Target, PLAT domain-containing protein: MPSYTVTVATGSQWFAGTDDYIYLSLVGSAGCSEKHLLDKPFYNDFERGAVDSYDVTVDEELGDIHLVKIEKRKYWLHDDWYLKYITLKTPSGDYVEFPCYRWITGEGEIVLRDGRVEPWLPLEYRCQMPQGFTPRYPV
Starting binder, a 79-residue minibinder: GLSIFEFIFENLSEKQLKEVKKDFKKFKNKYGAEILYTPNAEPGTDVGYAVINKKYRKELEDFAVFMFKKYGPQVNRIV

Computed backbone of the complex, before any changes:
């Protein structure tokens, strides 16, 4: 069963941390993981300025990880969270970064991707693509 | 394995947003795709992902052509 080290960096600005429940799932080239609660016993997860690491074991081989899904569920009251980035250490020991640098407000689900993507256009439009075209999300 | 496309929509109207979600739902229902859609991922920007078995890669490409022509999103191939 593959195991990943998930590192979560919370912003340092006022009120950046959260007490909400944070769930993570991974989307790879070969499969998707179930949802995992990121929680440590006797520890205040996602405090302002924190860099927290979690071991996540998945049921099957996922291949290369391309997307990280984050679900935030309210614990008490509105508790917005400034997420800087998530880093994965893969079972092979490689590192993959998923930048965010946004406020995650309320409850909901967000998706992060790494920066390596290929722009895709219908065949009839491909030769019209401006040189240096760069995807903007999720910068 | 999987095929994954990203769709980045700028400044969708309420009418367009309803249509976009309906079109994604139709694709999901027809081919068993997983759809991950984040409205206002940044102000004025919606981001959607279609995740599907790689055997449906051509159908995903056809869907991407349809969405591009109808709404004009920026489309990225993730895998």

Where does this binder sit? Its strands 1, 3 and 4 and its helix 2 cover a mostly nonpolar surface of the target. On the target's side, Trp120, Leu121, Pro122 and Tyr125 face the binder's Phe5, Ala64, Val65 and Phe68. Nearby, the target's Val27, His66, Leu67, Val111 and Val117 meet the binder's Tyr49, Val51, Leu36, Ile78 and Val79. Charged pairs frame the site: binder Glu6 with target Arg113, binder Lys69 with target Glu124, and binder Arg77 with target Glu118. At one edge, binder Leu2 joins target Ser29 backbone to backbone.

Everything here is computed, not measured: a model predicts each structure, and its rating of the interface decides each reported effect. The starting binder is the first reference, and a mutant replaces it only when predicted to be better.

## Trial 1: Tyr49, Phe68 and Lys69

What happens if strand 3 loses an aromatic ring and helix 2 is altered at two neighbors, with Y49G/F68L/K69R?

Result: the predicted effect is strongly negative, and the reference stays. In the reference, Tyr49 packs on target Leu67 and Val111, Phe68 on Leu121, Pro122 and Tyr125, and Lys69 pairs with Glu124. The mutant has no reliable pose, so its contacts can't be read. Glycine has no side chain to fill Tyr49's place, which probably contributes, but the three mutations can't be separated.

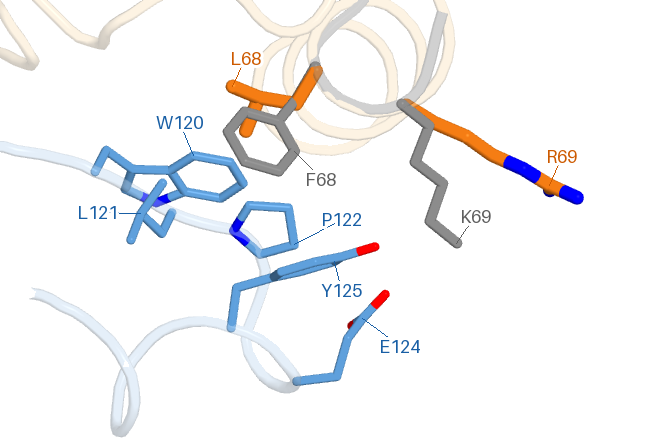
F68L and K69R near target Trp120, Leu121, Pro122, Glu124 and Tyr125, laid onto the earlier pose, with the old side chains gray, the new ones orange and the target's residues blue. Throughout, dashed lines are the polar contacts of just the one model drawn; the text goes by what most predictions agree on, which may be fewer bonds.

## Trial 2: Tyr49, Asn76 and Val79

Can Tyr49 give up only its hydroxyl while strand 4 takes on larger side chains, as in Y49F/N76R/V79L?

Result: this mutant is predicted to be very harmful, so the reference is kept. Phe49 still packs on target Leu67 and Val111 and adds Arg113. Leu79 keeps His66 and adds Ser29. Asn76 touched only Val117; Arg76 also reaches Pro135 and Arg136, but lies close to Arg113. Repulsion between those like charges may be part of the cost.

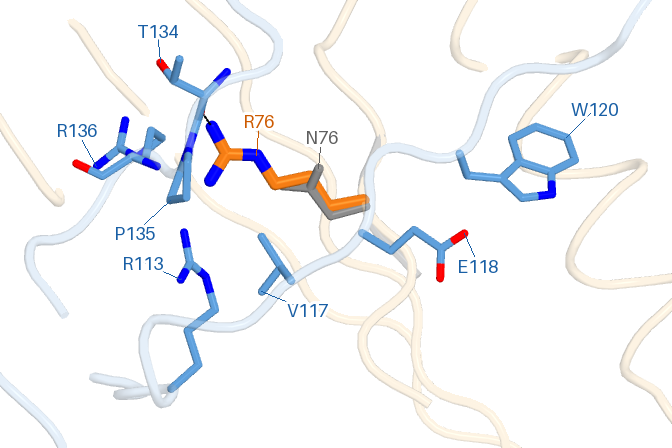
N76R near target Arg113, Val117, Glu118, Trp120, Thr134, Pro135 and Arg136.

## Trial 3: Glu6 and Asn76

Does strand 1 need its acid, and does strand 4 accept a base? The mutant is E6M/N76K.

Result: the predicted effect is strongly negative, and the reference is unchanged. Glu6 forms a salt bridge with target Arg113, which an uncharged methionine can't do. That loss may matter, but the model offers no trustworthy pose, and Lys76 changed at the same time.

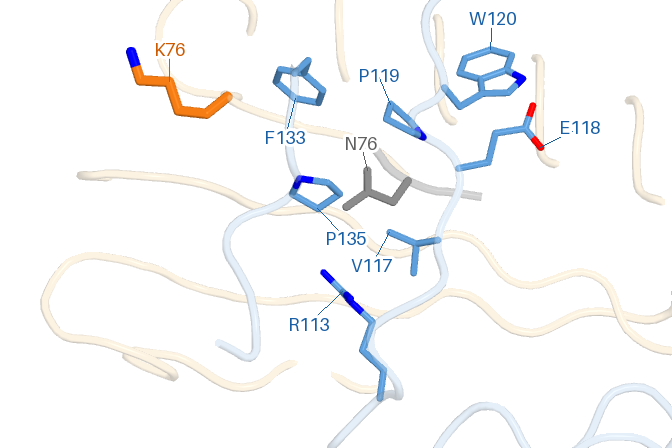
N76K near target Arg113, Val117, Glu118, Pro119, Trp120, Phe133 and Pro135, laid onto the earlier pose.

## Trial 4: Val75 and Arg77

On strand 4, what do a smaller residue and an uncharged one do together, in V75A/R77L?

Result: the mutant is predicted to be harmful, and the reference holds. Val75 had packed on target Trp120 and bonded to it through the backbone; Ala75 only grazes Leu121. Leu77 still packs on Trp120, and its backbone now bonds there, but the salt bridge from Arg77 to Glu118 is gone. Losing that charge pairing is a likely part of the harm, alongside the smaller residue at 75.

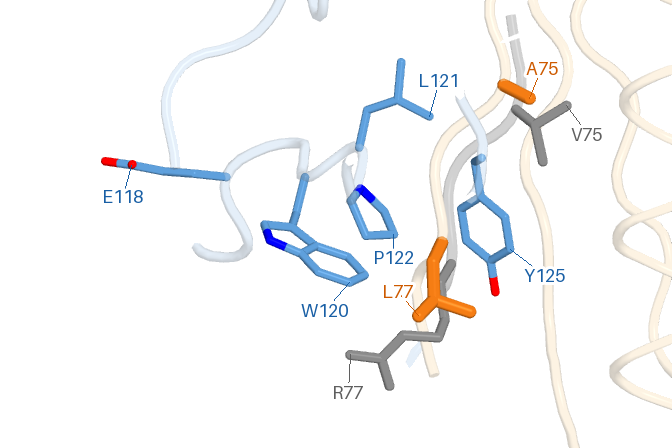
V75A and R77L near target Glu118, Trp120, Leu121, Pro122 and Tyr125.

## Trial 5: Pro73

Can a residue in the loop before strand 4 matter if it doesn't touch the target? Here the only mutation is P73A.

Result: the predicted effect is positive, so P73A is carried into the new reference. Neither Pro73 nor Ala73 has a steady contact with the target, so the contacts don't explain the gain. Alanine lacks proline's backbone constraint, and the benefit may come from within the binder.

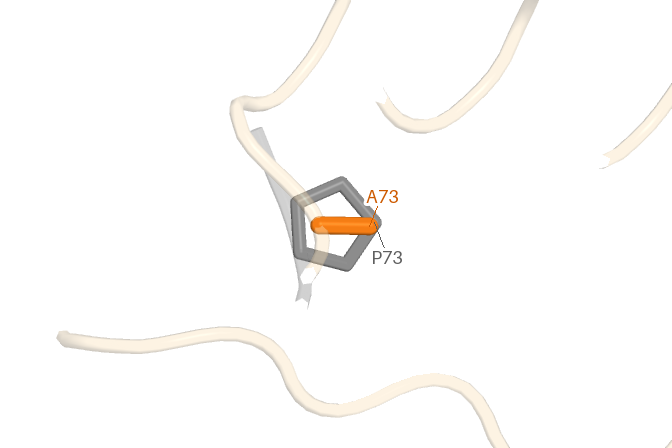
P73A, with no target residue close enough to be drawn.

## Trial 6: Leu36 and Glu61

What if strand 2 becomes more polar while helix 2 becomes less so, through L36Q/E61M?

Result: this mutant is predicted to be harmful, and the reference with Ala73 remains. Leu36 packs on target Val111; Gln36 does too, and adds Glu109. Residue 61 packs on Trp120 before and after. No contact is lost at either position, though a polar glutamine may suit nonpolar Val111 less well than leucine.

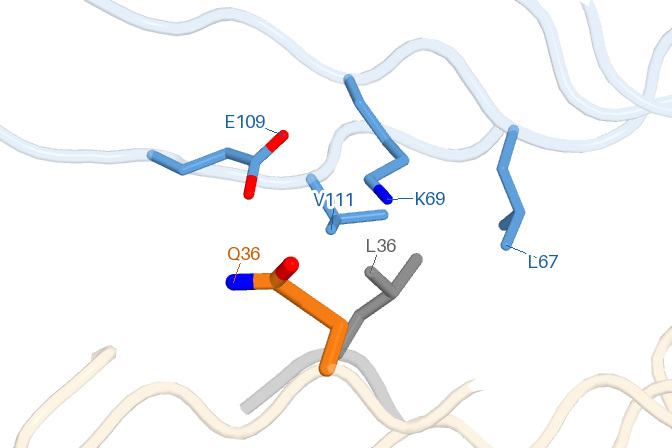
L36Q near target Leu67, Lys69, Glu109 and Val111.

## Trial 7: Tyr49 and Phe68

Would a small polar residue do at 49, with leucine at 68? The mutant is Y49S/F68L.

Result: the predicted effect is negative, and the reference stays in place. Ser49 loses Tyr49's packing on target Val111 and only brushes Leu67. Leu68 keeps Tyr125 and gains Pro122. Elsewhere, binder Thr38 and Ala41 gain contacts with Ile110, Val111 and Arg102. Serine is probably too small to replace tyrosine's packing, although Phe68 changed as well.

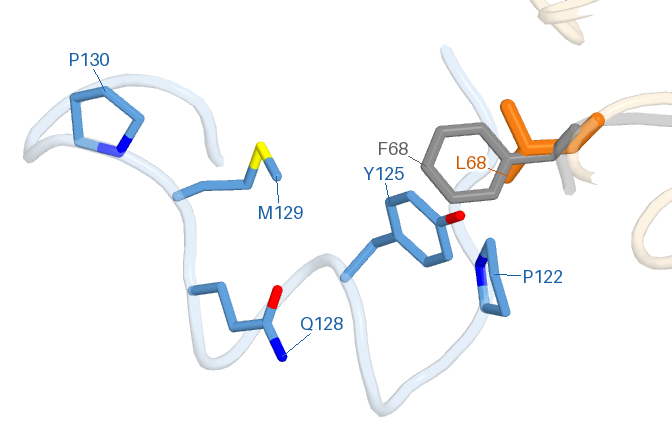
F68L near target Pro122, Tyr125, Gln128, Met129 and Pro130.

## Trial 8: Val75 and Asn76

How does strand 4 respond to a large ring beside an acid, in V75W/N76D?

Result: the mutant is predicted to be harmless, with no clear gain, so the reference isn't replaced. The pose shifts. Trp75 leaves target Trp120 for Pro130, Gly132 and Phe133, while Asp76 pairs with Arg113 and reaches Arg136. In exchange, binder Phe5, Glu61 and Ala64 lose Trp120. New contacts may roughly offset the old ones.

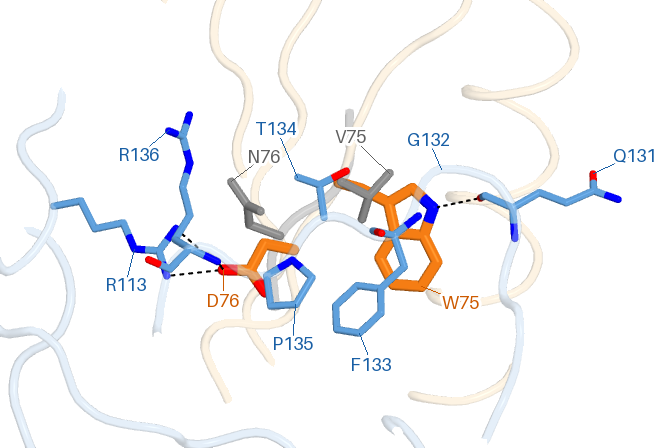
V75W and N76D near target Arg113, Gln131, Gly132, Phe133, Thr134, Pro135 and Arg136, with the old binder laid onto the new pose.

## Trial 9: Val51 and Asn76

Does strand 3 have room for a ring at 51 while strand 4 turns nonpolar at 76, as in V51Y/N76V?

Result: the predicted effect is strongly negative, and the reference survives. Val51 packs on target Val27, and Asn76 on Val117. The mutant's pose is too uncertain to show what replaces them. Tyrosine is much bulkier than valine and may not fit at 51, but Val76 could share the blame.

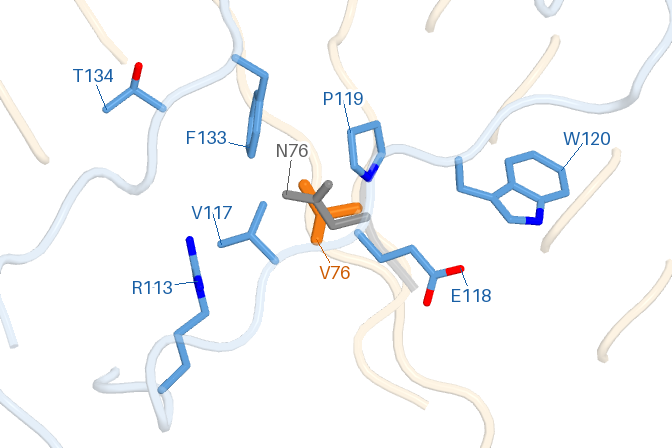
N76V near target Arg113, Val117, Glu118, Pro119, Trp120, Phe133 and Thr134.

## Trial 10: Ile4 and Tyr49

Can a reshaped nonpolar residue on strand 1 make up for a small one on strand 3? The mutant is I4L/Y49T.

Result: it is predicted to be very harmful, leaving the reference as it was. Leu4 packs on target Leu67, where Ile4 had made only slight contacts. Thr49, however, loses Val111 and hardly reaches Leu67. Threonine offers less surface than tyrosine, a plausible cause, though not an isolated one.

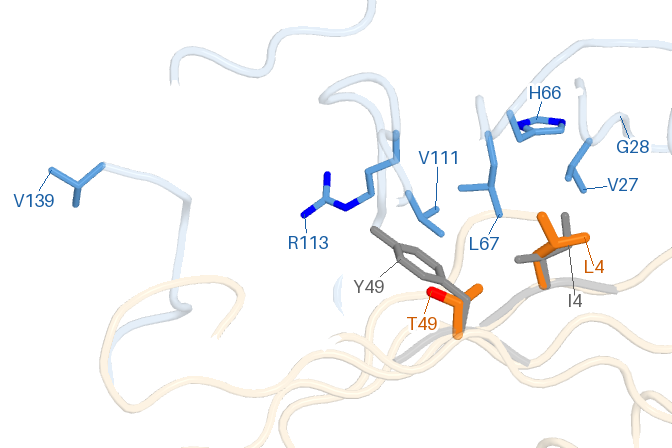
I4L and Y49T near target Val27, Gly28, His66, Leu67, Val111, Arg113 and Val139.

## Trial 11: Leu2

At the start of strand 1, is a larger nonpolar side chain an advantage? L2W is tested alone.

Result: the predicted effect is strongly negative, and the reference keeps Leu2. Trp2 retains the backbone bond to target Ser29 and the packing on Ser29 and Ala30, but not on Gly31. Tryptophan may simply be too bulky here.

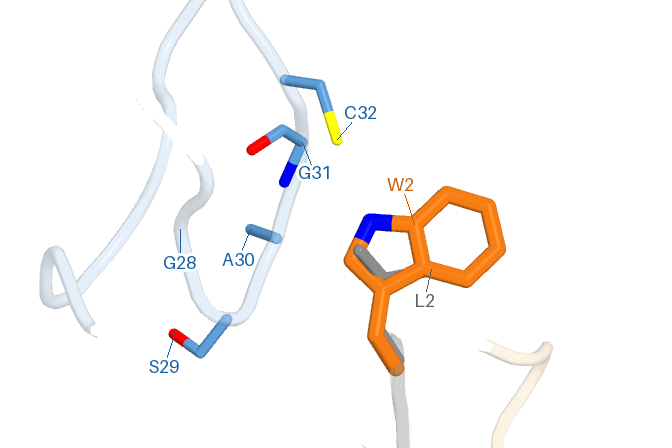
L2W near target Gly28, Ser29, Ala30, Gly31 and Cys32.

## Trial 12: Thr38, Gly72 and Asn76

Do three larger side chains, on strand 2, a loop and strand 4, improve the fit? The mutant is T38V/G72W/N76Y.

Result: it is predicted to be very harmful, and the reference is retained. Yet every mutation adds contact: Val38 packs on target Val111, Trp72 on Pro130, and Tyr76 on Val117 and Pro119, with a side-chain hydrogen bond to the backbone of Arg136. The contacts don't explain this result.

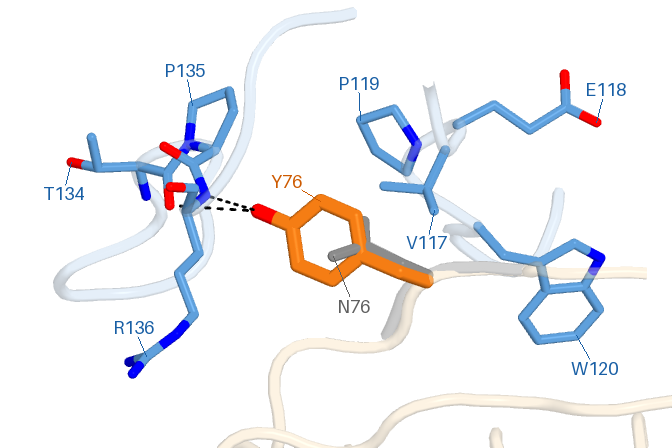
N76Y near target Val117, Glu118, Pro119, Trp120, Thr134, Pro135 and Arg136.

## Trial 13: Ala41 and Ile78

What follows from a longer polar side chain in a loop and a reshaped nonpolar one on strand 4, in A41Q/I78L?

Result: the predicted effect is strongly positive, and both mutations join Ala73 in the new reference. Gln41 packs on target Arg102, which Ala41 barely reached. Leu78 keeps His66 and Val117 and adds Leu67, while unchanged Val79 gains Ser29. More nonpolar contact at 78 probably helps, but the share of each mutation is unknown.

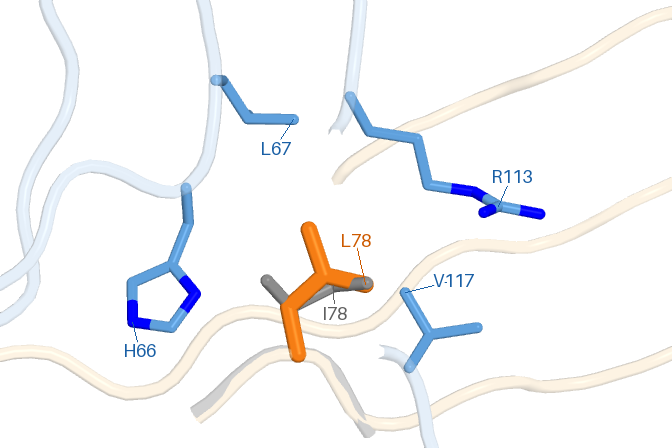
I78L near target His66, Leu67, Arg113 and Val117.

## Trial 14: Glu34

Is the acid on strand 2 worth keeping? E34L removes it, alone.

Result: the mutation is predicted to be harmless, and the reference keeps Glu34. The salt bridge with target Lys69 disappears, as does Leu36's packing on Lys69; Leu34 just touches Cys32. This charge pair appears to add little to the prediction.

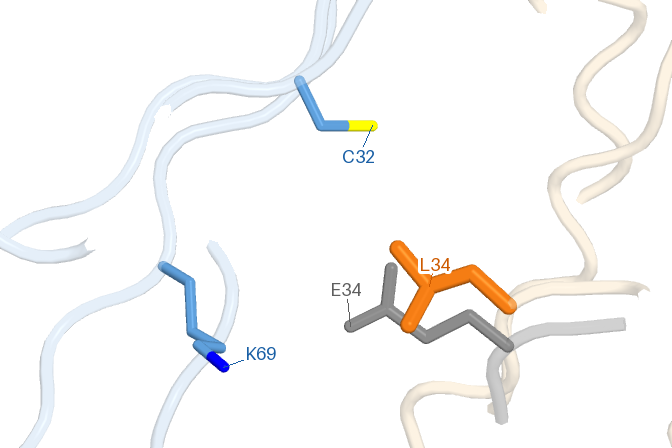
E34L near target Cys32 and Lys69.

## Trial 15: Gln74 and Val79

Can strand 4 gain at 74 while shrinking at 79? The mutant is Q74M/V79A.

Result: the predicted effect is negative, and the reference stands. Gln74 had no steady contact, whereas Met74 packs on target Arg136. Ala79 keeps His66 but loses Ser29. Alanine's smaller nonpolar surface may be the weakness, if Met74 isn't.

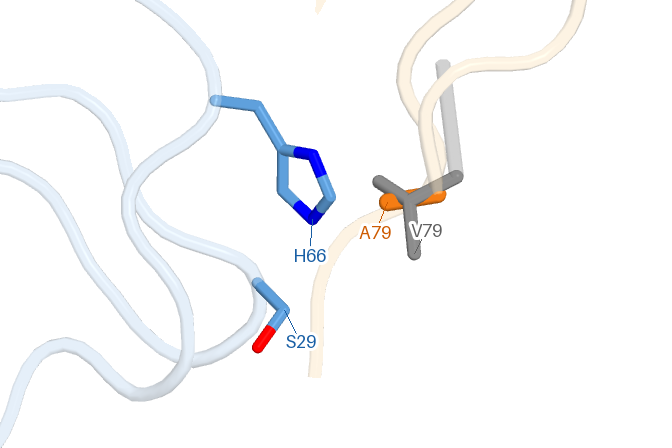
V79A near target Ser29 and His66, from the mutant with Q74M.

## Trial 16: Asn11, Gln16 and Val79

What if the smaller residue at 79 comes instead with two charge changes away from the interface, in N11D/Q16K/V79A?

Result: this mutant is also predicted to be harmful, so the reference keeps Val79. Residues 11 and 16 have no steady target contact before or after, and Ala79 still packs on Ser29 and His66. The contacts alone don't account for the drop.

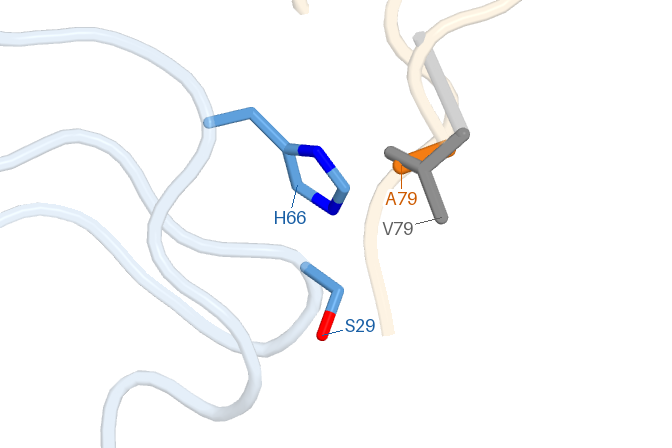
V79A near target Ser29 and His66, from the mutant with N11D and Q16K.

## Trial 17: Glu6, Asn11 and Gln74

Can the edge of the site be rebuilt by removing one acid, adding another and placing a methionine nearby, with E6Q/N11D/Q74M?

Result: the predicted effect is positive, and all three mutations enter the reference. Gln6 gives up the salt bridge with target Arg113, but its side chain hydrogen-bonds to the backbone of Val139. Asp11 now pairs with Arg136, and Met74 packs on Phe133, Thr134 and Pro135. Unchanged Ile8 and Glu10 gain contacts here too. Opposite charges at 11 and nonpolar packing at 74 are plausible contributors, not proven ones.

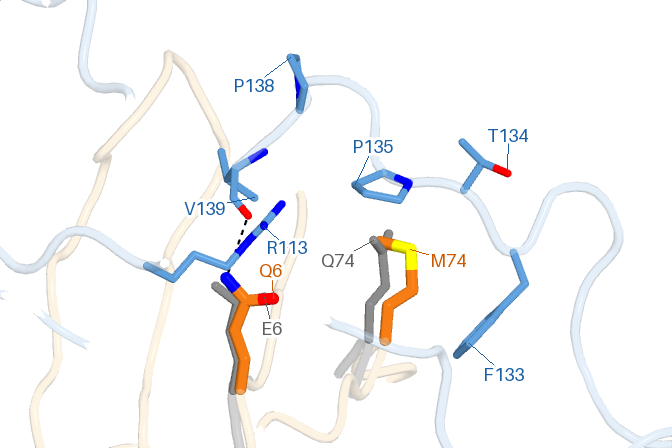
E6Q and Q74M near target Arg113, Phe133, Thr134, Pro135, Pro138 and Val139.

## What this target wants from a binder

The last reference is the best design overall, predicted to be far better than the start. It carries E6Q, N11D, A41Q, P73A, Q74M and I78L.

Final binder: GLSIFQFIFEDLSEKQLKEVKKDFKKFKNKYGAEILYTPNQEPGTDVGYAVINKKYRKELEDFAVFMFKKYGAMVNRLV

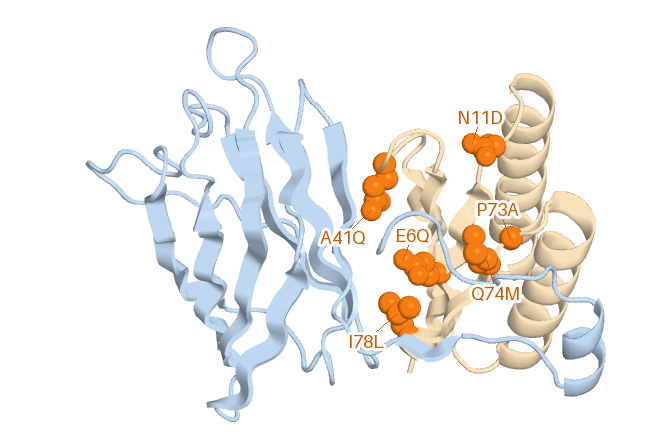
The whole final complex, with the target pale blue, the binder pale orange and the side chains that differ from the start shown as orange spheres.

Which positions carry the interface? The predictions favor nonpolar side chains facing target Trp120, Leu121 and Pro122, supplied by Phe5, Ala64, Val65, Phe68 and Val75. They also favor Leu78 against His66, Leu67 and Val117, and Leu2, rather than tryptophan, beside Ser29 and Gly31.

Tyr49 looks worth keeping: glycine, phenylalanine, serine and threonine all appear in harmful mutants, though always with other mutations. Val79 deserves similar caution, since both mutants with alanine there, and one with leucine, are predicted to be worse.

Where does charge belong? Arg77 facing Glu118 and Asp11 facing Arg136 are sensible pairings, while Glu34 with Lys69 seems dispensable. At 6, glutamine is accepted in a helpful combination, so the original acid isn't essential.

What should be avoided? At 76, arginine, lysine, valine and tyrosine all occur in very harmful mutants, and aspartate in a neutral one; none was tested alone, so keeping asparagine is the cautious choice. Finally, added contact isn't a reliable guide: some mutants gain it and fare worse, while P73A helps without touching the target.